# An antibody Fv against a Parafrankia HIRAN domain-containing protein

## The starting design

The binder is an antibody Fv, and its target is a HIRAN domain-containing protein from Parafrankia, possibly just one domain of it.

Target sequence: MGRRWPTNAAGQTYGSLSDVDEAGDEPDLYLAQATNGRTGYLNRAECEAATGGTVSTLEEAAAWNRRLADLAAAGETISVPVYAEDGRTVVGRFEFANPAQGRVRPRPQRPPRSE

Starting design: VH: QVQLQQSDAELVKPGASVKISCKASGYTFTSFAIHWAKQKPEQGLEWIGYIFPRYLMIKYNEKFKGKATLTADKSSSTAYMQLNSLTSEDSAVYFCKRDGRDHWGQGTTLTVSS VL: DIQMTQSPASLSVSVGETVTITCRASENIDNGLAWYQQKQGKSPQLLVYAASNLADGVPSRFSGSGSGTQYSLKINSLQSEDFGSYYCQHNSNFPFTFGGGTRLEIK

Modelled complex:
């Protein structure tokens, strides 16, 4: 049978991707470690939005690709909050790889970001 | 049927890099994370990290940051692990593993000749 | 990092005996623990997930138990195909460390 996830007070399921049994059984919140070293959870819907999973038309795809290129050119990352188990208290941020990163000429980088 | 096919054994010189592949079939590649593990002949298993192809979400064991680089190619349903600056301590069998119903690759033996 | 102390490191037993292998975590892992079996020259195979749930196709003579920091894998009425190495691994927090392993040998 499918995976039973623990649930927080807001009714969101949470857990590790290492415990997913079947496609579509993912929890609402994914275990992650923030750039500041703290452990918490990523919101699945926010990950979808941050990585273009909600893009459905050619116009949206073009706008999305421009956004990725602009971020890469500016030396900015794609990031989302990392939450505590309650799904609302922010404990840090998580950064995603930007597929446009290798297609844009590098600019002078800012010093590495502290948390 | 779910299958993870890893690339062939490698014999490499110290200081080189190697890229081990893990080709997935029999399931939706973007629905499950791929983990990597190291096993030396006389030692147990070490977790290296994972990649979730849907978002290219990556987490490394800090011990392997800088040593290992995880990538995935959605179009070929293949996960990769590159190992850099190889030394004899990197000689091991490396496994990929899919989350969920526990599917492992067959392992890739890496030998770094000193 | 959460340390996983697995014991015994090796065990020599006969077919038909009952075996218990233990893992102790250095901090609470909240049942986020898996047990794997590995035959020589082969990939590991999942036996138990979330401390007590048997993976599909695993014989009922295997069982997992425990909570907090203390976990056990029990093999009742050991069979000849059960010899090999056993590992625990937690997934409570990063990194997902393995126990040191238990080699289960005949006699």
């Amino acid at each position: 049978m499918g995976r039973r996830w623990p649930t927080n007070a807001a009714g969101q399921t949470y857990g590790s991707l290492s415990d997913v049994d079947e496609a579509g059984d993912e929890p609402d919140l994914y275990l992650a470690q923030a750039t500041n070293g703290r452990t918490g959870y990523l919101n699945r819907a926010e990950c979808e939005a941050a990585t273009g999973g909600t893009v459905s038309t050619l116009e949206e795809a073009a706008a999305w690709n421009r956004r990725l290129a602009d971020l890469a050119a500016a030396g900015e990352t794609i990031s989302v909050p990392v939450y505590a188990e309650d799904g609302r208290t922010v404990v840090g941020r998580f950064e995603f790889a930007n597929p446009a990163q290798g297609r844009v000429r590098p600019r002078p980088q800012r010093p590495p970001r502290s948390e | 049927q779910v299958q993870l096919q890893q690339s062939d054994a490698e014999l490499v010189k110290p200081g080189a890099s190697v890229k081990i592949s893990c080709k997935a079939s029999g399931y939706t590649f973007t629905s499950f994370a791929i983990h990597w593990a190291k096993q030396k002949p006389e030692q147990g298993l070490e977790w290296i990290g994972y990649i979730f192809p849907r978002y290219l979400m990556i987490k490394y064991n800090e011990k392997f940051k800088g040593k290992a680089t995880l990538t995935a190619d959605k179009s070929s349903s293949t996960a990769y692990m590159q190992l850099n600056s190889l030394t004899s301590e990197d000689s091991a069998v490396y496994f990929c593993k899919r989350d969920g119903r526990d599917h492992w690759g067959q392992g890739t033996t890496l030998t770094v000749s000193s | 990092d959460i340390q996983m102390t697995q014991s015994p490191a090796s065990l020599s037993v006969s077919v038909g005996e009952t075996v218990t292998i233990t893992c102790r975590a250095s901090e609470n892992i909240d049942n986020g623990l898996a047990w794997y079996q590995q035959k020589q020259g082969k990939s590991p195979q999942l036996l138990v997930y979330a401390a007590s749930n048997l993976a599909d196709g695993v014989p009922s003579r295997f069982s997992g138990s425990g909570s907090g920091t203390q976990y056990s894998l029990k093999i009742n009425s050991l069979q000849s195909e059960d010899f090999g190495s056993y590992y625990c691994q937690h997934n409570s927090n990063f990194p997902f460390t393995f126990g040191g392993g238990t080699r289960l040998e005949i006699k």

The structures are computed, and every effect comes from comparing predicted interfaces, with nothing measured. Numbering runs sequentially along each chain, without an antibody scheme. Binder residues are marked VH or VL.

In CDR-H2, VH Tyr55 lies against target Tyr30, Cys47, Glu48, Thr51 and Phe96 and hydrogen bonds to Glu48. Beside it, VH Arg54 forms salt bridges with target Glu26 and Glu48, while VH Met57 covers target Phe94 and Phe96. CDR-H1 and CDR-H3 meet the target's short helix and acidic loop between Leu17 and Ala23. CDR-L3 rests on the target strand from Leu31 to Gln33 and hydrogen bonds to Ser18, Asp19 and Thr39.

Each step makes one or more swaps in the parent, the best design so far, and is judged against it.

## CDR-H2 and the loops around it

In step 1, our model estimates that VH p.Tyr50Phe/p.Ile58Val diminishes binding. The original residues only graze the target, VH Tyr50 at Leu31 and VH Ile58 at Phe94. The swaps remove a hydroxyl and a methyl group, yet the variant has no reliable pose. Such faint contacts do not explain the result, and the parent stays.

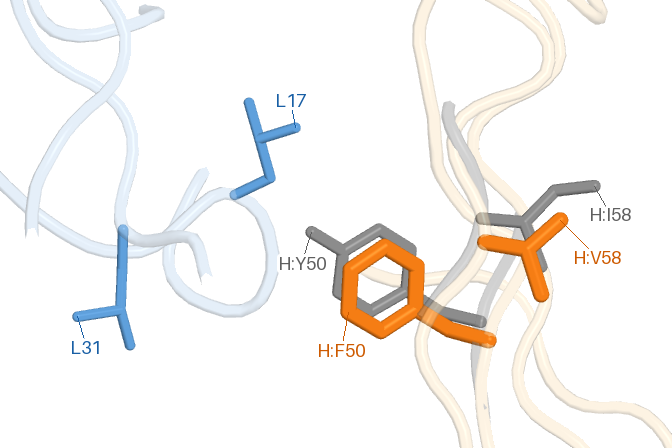
VH p.Tyr50Phe/p.Ile58Val near target Leu17 and Leu31, with old side chains in gray, new ones in orange and target residues in blue. The close-ups each come from a single predicted structure, whose polar contacts are dashed; the text follows the consensus of the predictions, so the two can differ.

Predicted affinity following VH p.Phe32Val/p.Tyr55Lys, step 2, turns out much lower. In the parent, VH Phe32 lies along target Val20 to Ala23, and VH Tyr55 fills the patch between target Tyr30 and the helix bearing Glu48. The variant cannot be placed with confidence. Removing both rings probably costs considerable packing, and the pair is dropped.

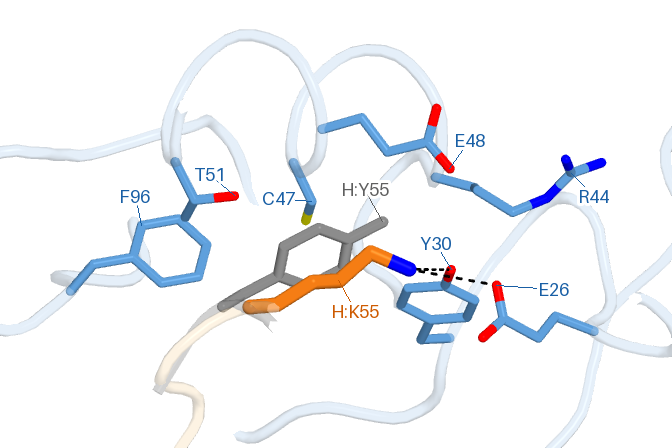
VH p.Tyr55Lys among target Tyr30, Cys47, Glu48, Thr51 and Phe96.

In step 3, incorporating VH p.Tyr55Lys with VL p.Ala50Tyr is expected to reduce affinity sharply, again leaving no dependable pose. VL Ala50 only brushes target Arg3 in the parent, so suspicion falls on the lysine shared with step 2. It could in principle pair with target Glu48, but a flexible, charged chain seems a poor cover for the nonpolar surface alongside. Neither swap is kept.

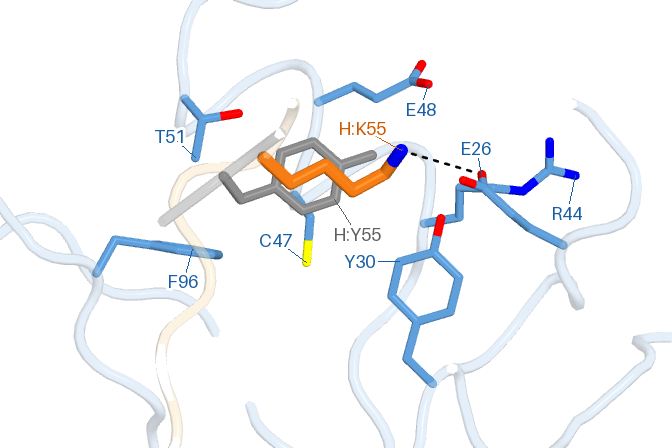
VH p.Tyr55Lys with target Glu26, Tyr30, Arg44, Glu48 and Phe96.

Step 4, VL p.Ser92Asn alone, weakens predicted binding. The serine makes only glancing contact with target Leu31, and the asparagine variant has no well-defined pose. The contacts offer no explanation, though the larger side chain might disturb CDR-L3. The serine stays.

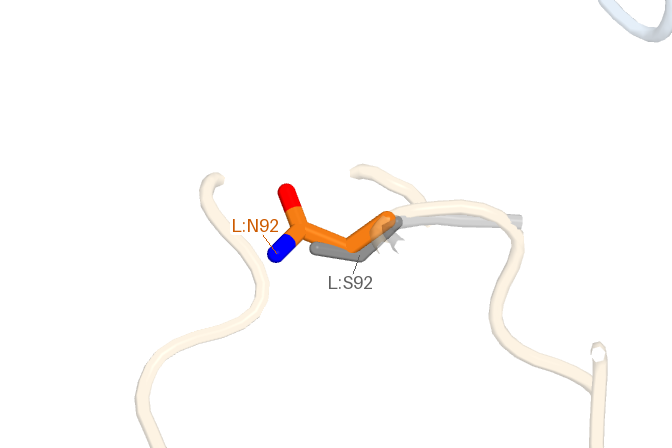
VL p.Ser92Asn, with no target residue close enough to be drawn.

Given VH p.Phe52Ile/p.Gly100Arg in step 5, modelled binding drops. In the parent, VH Phe52 sits against target Leu17 and Tyr30, and VH Gly100 shares a backbone hydrogen bond with target Val20. The variant's placement is uncertain. Either losing the ring or adding bulk where the two backbones meet could be responsible, and the parent is unchanged.

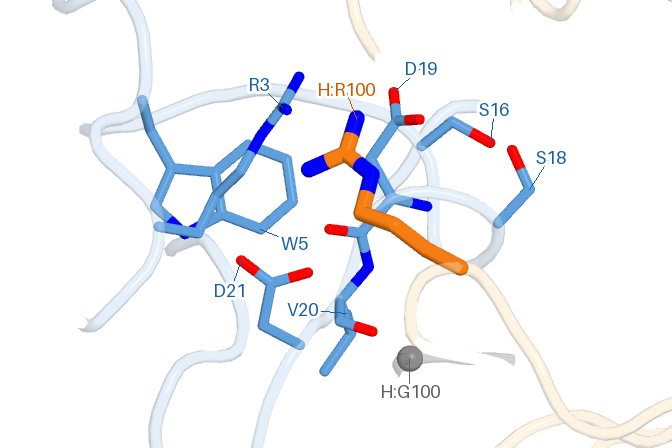
VH p.Gly100Arg overlaid on the parent's pose, near target Arg3, Ser18, Asp19, Val20 and Asp21.

## The face around target Leu17 and Tyr30

For step 6, the model estimates that VH p.Phe52Tyr boosts binding. Where the phenylalanine meets both target Leu17 and Tyr30, the tyrosine clearly holds only Leu17, so the contacts do not account for the gain. The ring is preserved, and its hydroxyl may suit a partly exposed position. This variant becomes the parent.

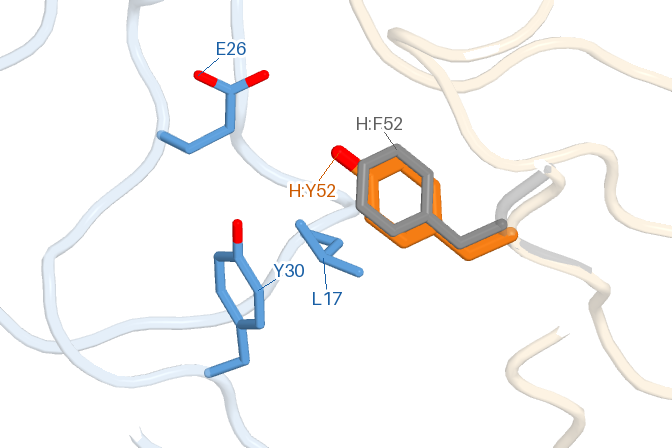
VH p.Phe52Tyr beside target Leu17, Glu26 and Tyr30.

Computed affinity after VH p.Tyr55Trp/p.Lys59Thr, step 7, comes out much higher. The tryptophan keeps all of the tyrosine's partners, including the hydrogen bond to target Glu48, and also reaches target Arg44. VH Thr59 gives up the lysine's hydrogen bond to target Gln33 and barely meets the surface, while VH Tyr50 settles against target Leu17. The broader indole plausibly covers the patch better, although the swaps are not tested separately. Both carry forward.

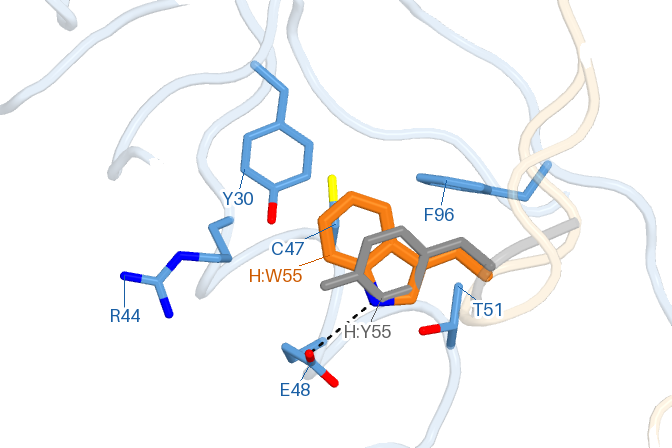
VH p.Tyr55Trp among target Tyr30, Arg44, Cys47, Glu48, Thr51 and Phe96.

Incorporating VH p.Met57Phe/p.Ile58Asp in step 8 is predicted to reduce affinity greatly. The phenylalanine touches the same target residues as the methionine, Leu17, Phe94 and Phe96, and the aspartate skims target Phe94 as the isoleucine does. The only loss is a contact between VH Tyr52 and target Tyr30, seen in this comparison's parent. So little change hardly explains the drop, but a rigid ring may fit less well, or the new charge may unsettle the loop. The parent stands.

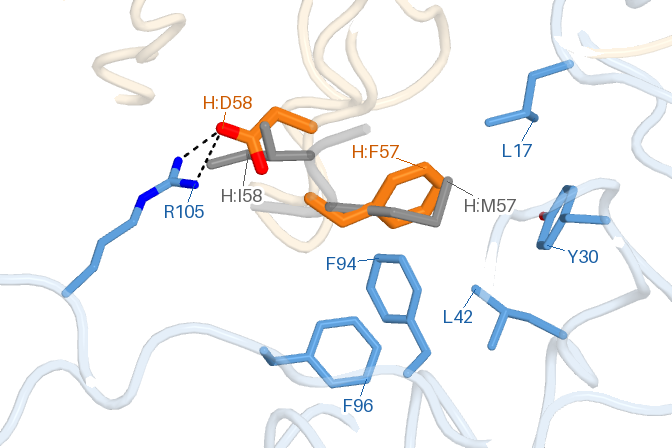
VH p.Met57Phe/p.Ile58Asp near target Leu17, Leu42, Phe94 and Phe96.

In step 9, VH p.Trp55Asp/p.Thr59Ala weakens modelled binding severely. The aspartate hydrogen bonds to target Tyr30 and still touches Phe96, but loses the helix residues Arg44, Cys47, Glu48 and Thr51. VH Ala59 makes no lasting contact, and VH Met57 shifts from target Leu17 to Tyr30. A short acid likely leaves the patch uncovered while bringing negative charge near target Glu48. The pair is discarded.

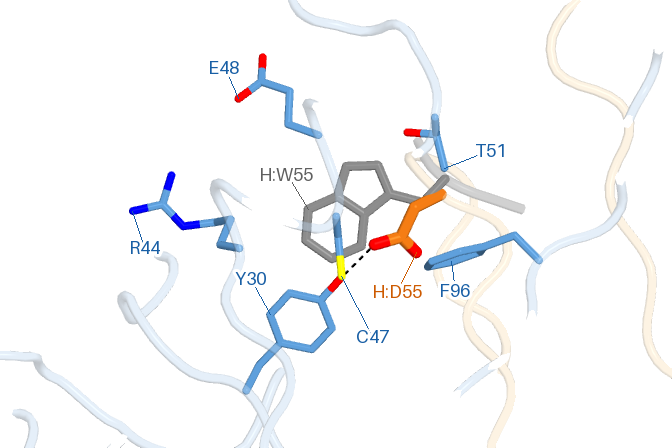
VH p.Trp55Asp with target Tyr30, Arg44, Glu48, Thr51 and Phe96.

## The Glu48 helix and the strand under CDR-L3

With VH p.Arg54Phe and VL p.Phe94Gly in step 10, predicted binding drops steeply. The first swap removes the charge that pairs with target Glu48, and the second removes the ring lying on target Leu31 and Ala32. No trustworthy pose emerges. Either loss could matter, and the parent keeps both residues.

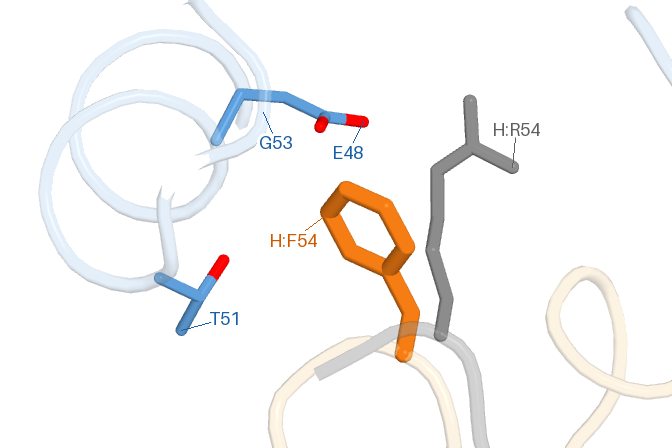
VH p.Arg54Phe overlaid on the parent's pose, near target Glu48, Thr51 and Gly53.

In step 11, the model estimates that VH p.Thr59Lys with VL p.Asn93Gly diminishes binding by a wide margin. The restored lysine regains its hydrogen bond to target Gln33, but the glycine loses the asparagine's bond and packing at target Thr39, and VH Tyr50 leaves target Leu17. That Leu17 contact arrived with the threonine in step 7, hinting that the smaller residue permits a closer fit. Glycine may also loosen CDR-L3. Neither swap is adopted.

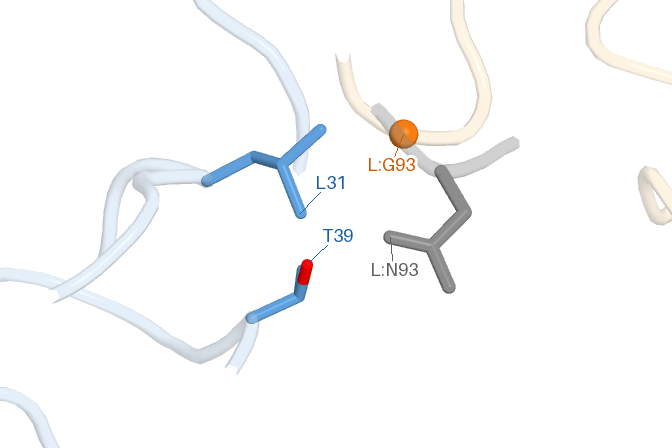
VL p.Asn93Gly beside target Leu31 and Thr39.

Predicted affinity following VH p.Trp55Ile/p.Arg101Tyr, step 12, turns out about the same. The isoleucine retains target Cys47, Glu48, Thr51 and Phe96, but loses Tyr30, Arg44 and the hydrogen bond to Glu48. The tyrosine trades a salt bridge with target Asp21 for a hydrogen bond to Asp19. Elsewhere, VH His35 and VH Gly100 engage target Ser18, VH Met57 reaches target Leu42, and VH Tyr50 leaves target Leu17. Gains may offset losses, but VH position 55 appears to tolerate a nonpolar side chain without a ring. The parent is retained.

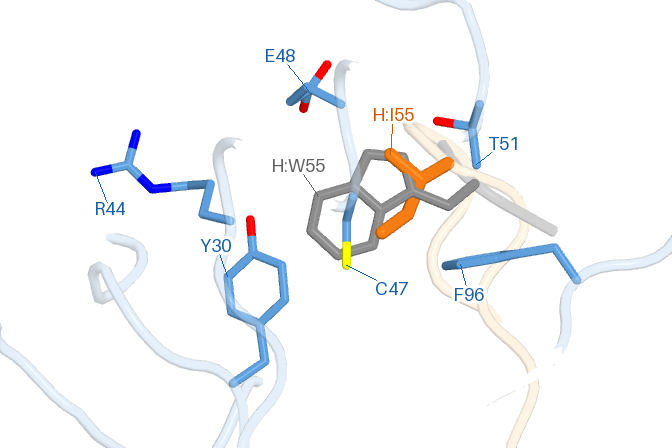
VH p.Trp55Ile among target Tyr30, Cys47, Glu48, Thr51 and Phe96.

In step 13, incorporating VH p.Tyr50Phe with VL p.Phe94Tyr is expected to boost affinity. VL Tyr94 covers target Leu31 and Ala32 just as the phenylalanine does, and VH Phe50 touches target Leu17 more lightly than the tyrosine. VH Met57 gains target Leu42, while VH Arg101 loses its packing on target Asp21. These small shifts give no clear cause. The same VH swap belongs to the weaker pair in step 1, so its effect may depend on its company. Both swaps enter the parent.

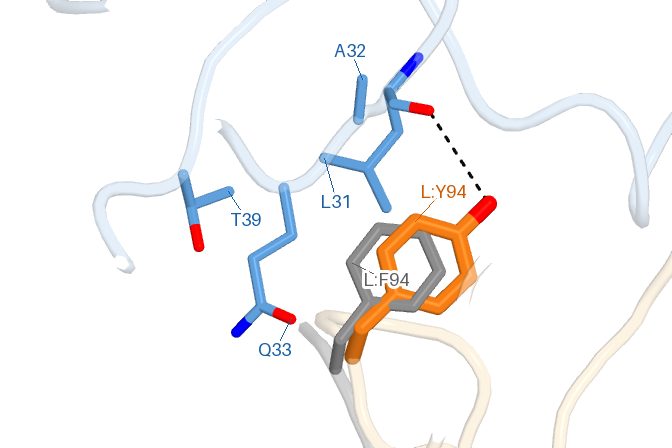
VL p.Phe94Tyr along target Leu31, Ala32, Gln33 and Thr39.

## The patch at target Phe96 and the acidic loop

Step 14, VH p.Met57Asn alone, greatly weakens computed binding. The asparagine still meets target Phe94 and Phe96 but falls short of Leu42, and VH Leu56 loses target Pro99. A hydrogen bond from VH Trp55 to target Glu48, absent from this parent's model, reappears without making up the difference. The likely trouble is a short polar amide in a hydrophobic patch. The methionine stays.

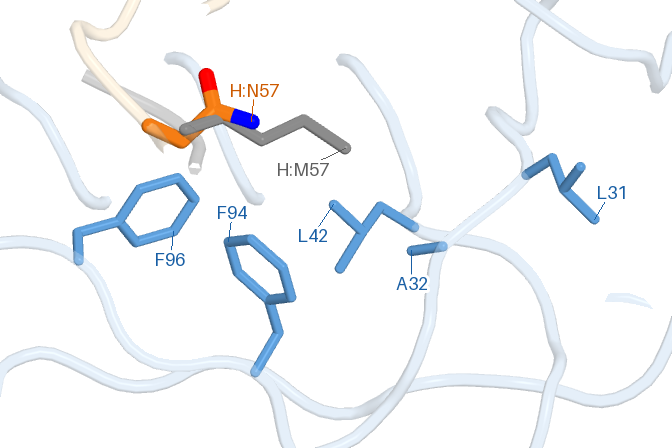
VH p.Met57Asn facing target Leu42, Phe94 and Phe96.

Given VH p.Met57Leu/p.Gly100Phe in step 15, predicted binding drops heavily. The variant has no credible pose, so its contacts are unknown. Leucine remains nonpolar, but its branched shape may not follow target Leu42, Phe94 and Phe96 as methionine does. The phenylalanine may crowd target Ser18 and Val20, which the glycine only brushes. The blame cannot be divided, and both swaps are set aside.

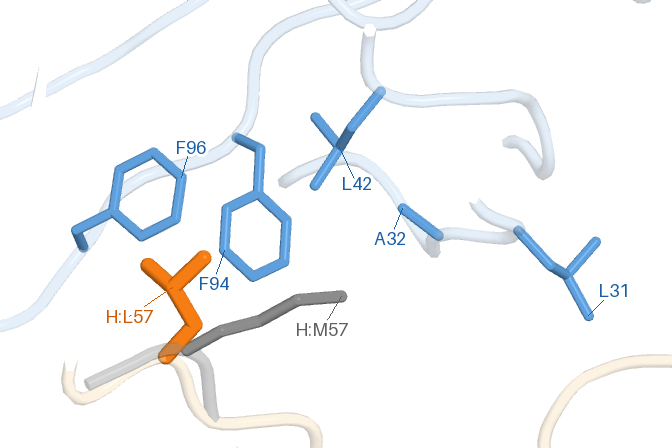
VH p.Met57Leu overlaid on the parent's pose, near target Leu42, Phe94 and Phe96.

For step 16, the model estimates that VH p.Leu56Phe with VL p.Asn93Lys boosts binding. The phenylalanine preserves the backbone hydrogen bond to target Ala97 and extends the packing from Pro99 onto Ala97 as well. The lysine gives up the hydrogen bond to target Thr39, but VL Tyr94 gains target Gln33 and VL Phe96 gains target Leu31. Added packing on both sides may outweigh the lost bond, which suggests that its loss alone does not explain step 11. The pair carries forward.

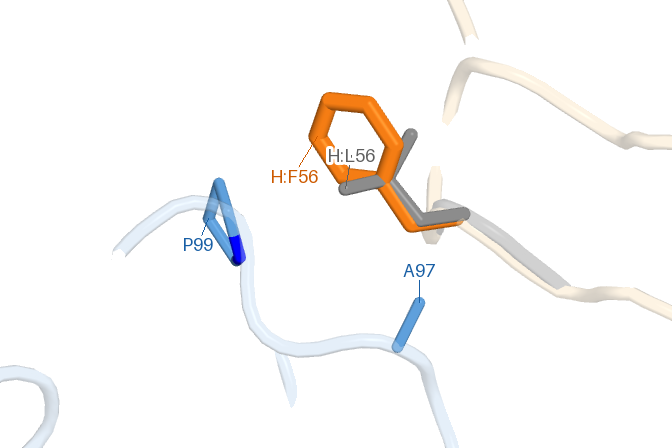
VH p.Leu56Phe against target Ala97 and Pro99.

Modelled affinity after VH p.Phe32Lys/p.Gly100Leu, step 17, comes out far lower. The lysine replaces the ring's packing along target Val20, Asp21 and Glu22 with hydrogen bonds to the backbone of Val20 and Asp21. The leucine presses on target Ser18, whose hydrogen bond passes from VL Asn91 to VH His35. VL Tyr94 loses target Gln33, and VH Arg101 comes close to the like charge of target Arg3. Lost aromatic cover and crowding in CDR-H3 are both plausible causes. The parent remains.

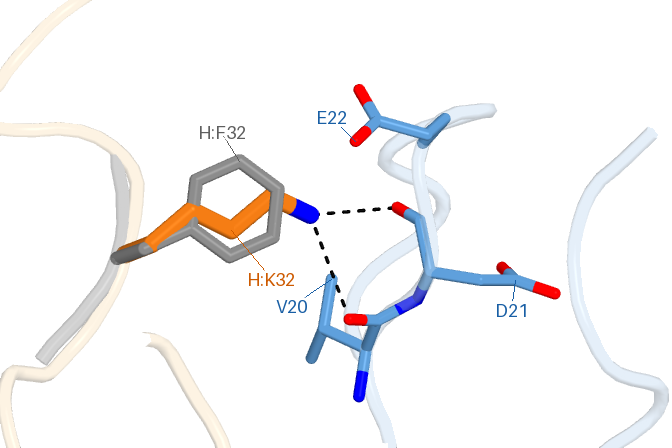
VH p.Phe32Lys beside target Val20, Asp21 and Glu22.

## The resulting design

The best design overall comes from step 16 and carries VH p.Tyr50Phe/p.Phe52Tyr/p.Tyr55Trp/p.Leu56Phe/p.Lys59Thr and VL p.Asn93Lys/p.Phe94Tyr. It is predicted to bind far better than the starting design, with a confidently modelled interface.

Final design: VH: QVQLQQSDAELVKPGASVKISCKASGYTFTSFAIHWAKQKPEQGLEWIGFIYPRWFMITYNEKFKGKATLTADKSSSTAYMQLNSLTSEDSAVYFCKRDGRDHWGQGTTLTVSS VL: DIQMTQSPASLSVSVGETVTITCRASENIDNGLAWYQQKQGKSPQLLVYAASNLADGVPSRFSGSGSGTQYSLKINSLQSEDFGSYYCQHNSKYPFTFGGGTRLEIK

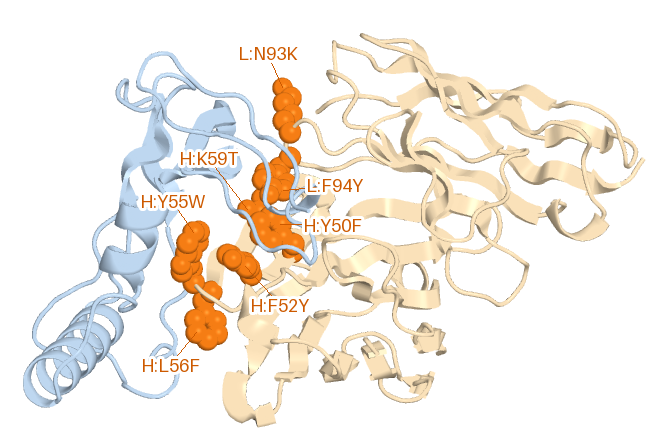
The whole final complex, with the target in pale blue, the binder in pale orange and side chains that differ from the start as orange spheres.

## What this target wants from a binder

The predictions favor a largely nonpolar CDR-H2. VH position 55 suits a bulky, uncharged side chain over target Tyr30, Phe96 and the Glu48 helix, with tryptophan in the best design and isoleucine tolerated in one pairing. VH position 57 favors methionine against target Leu42, Phe94 and Phe96. Rings at VH positions 50 and 52 meet target Leu17, with tyrosine preferred over phenylalanine at 52, and VH Phe56 covers target Ala97 and Pro99.

Around that core, the favored design keeps VH Phe32 on the acidic loop and VL Tyr94 and VL Phe96 on the target's Leu31 strand. Arginines answer the target's acids: VH Arg54 pairs with Glu26 and Glu48, despite lying near target Arg44, VH Arg98 with Glu22, and VH Arg101 with Asp21. VL Asn91 hydrogen bonds to target Ser18 and Asp19, whereas the starting bonds to target Gln33 and Thr39 appear dispensable.

The models argue against asparagine at VH position 57 and VL position 92, each tested alone. On evidence from paired swaps only, they also disfavor charge at VH position 55, bulky replacements for VH Gly100, changes to VH Ile58, and loss of the ring at VH Phe32 or VL position 94. Overall, they favor keeping the target's nonpolar patches covered over trading that cover for new hydrogen bonds.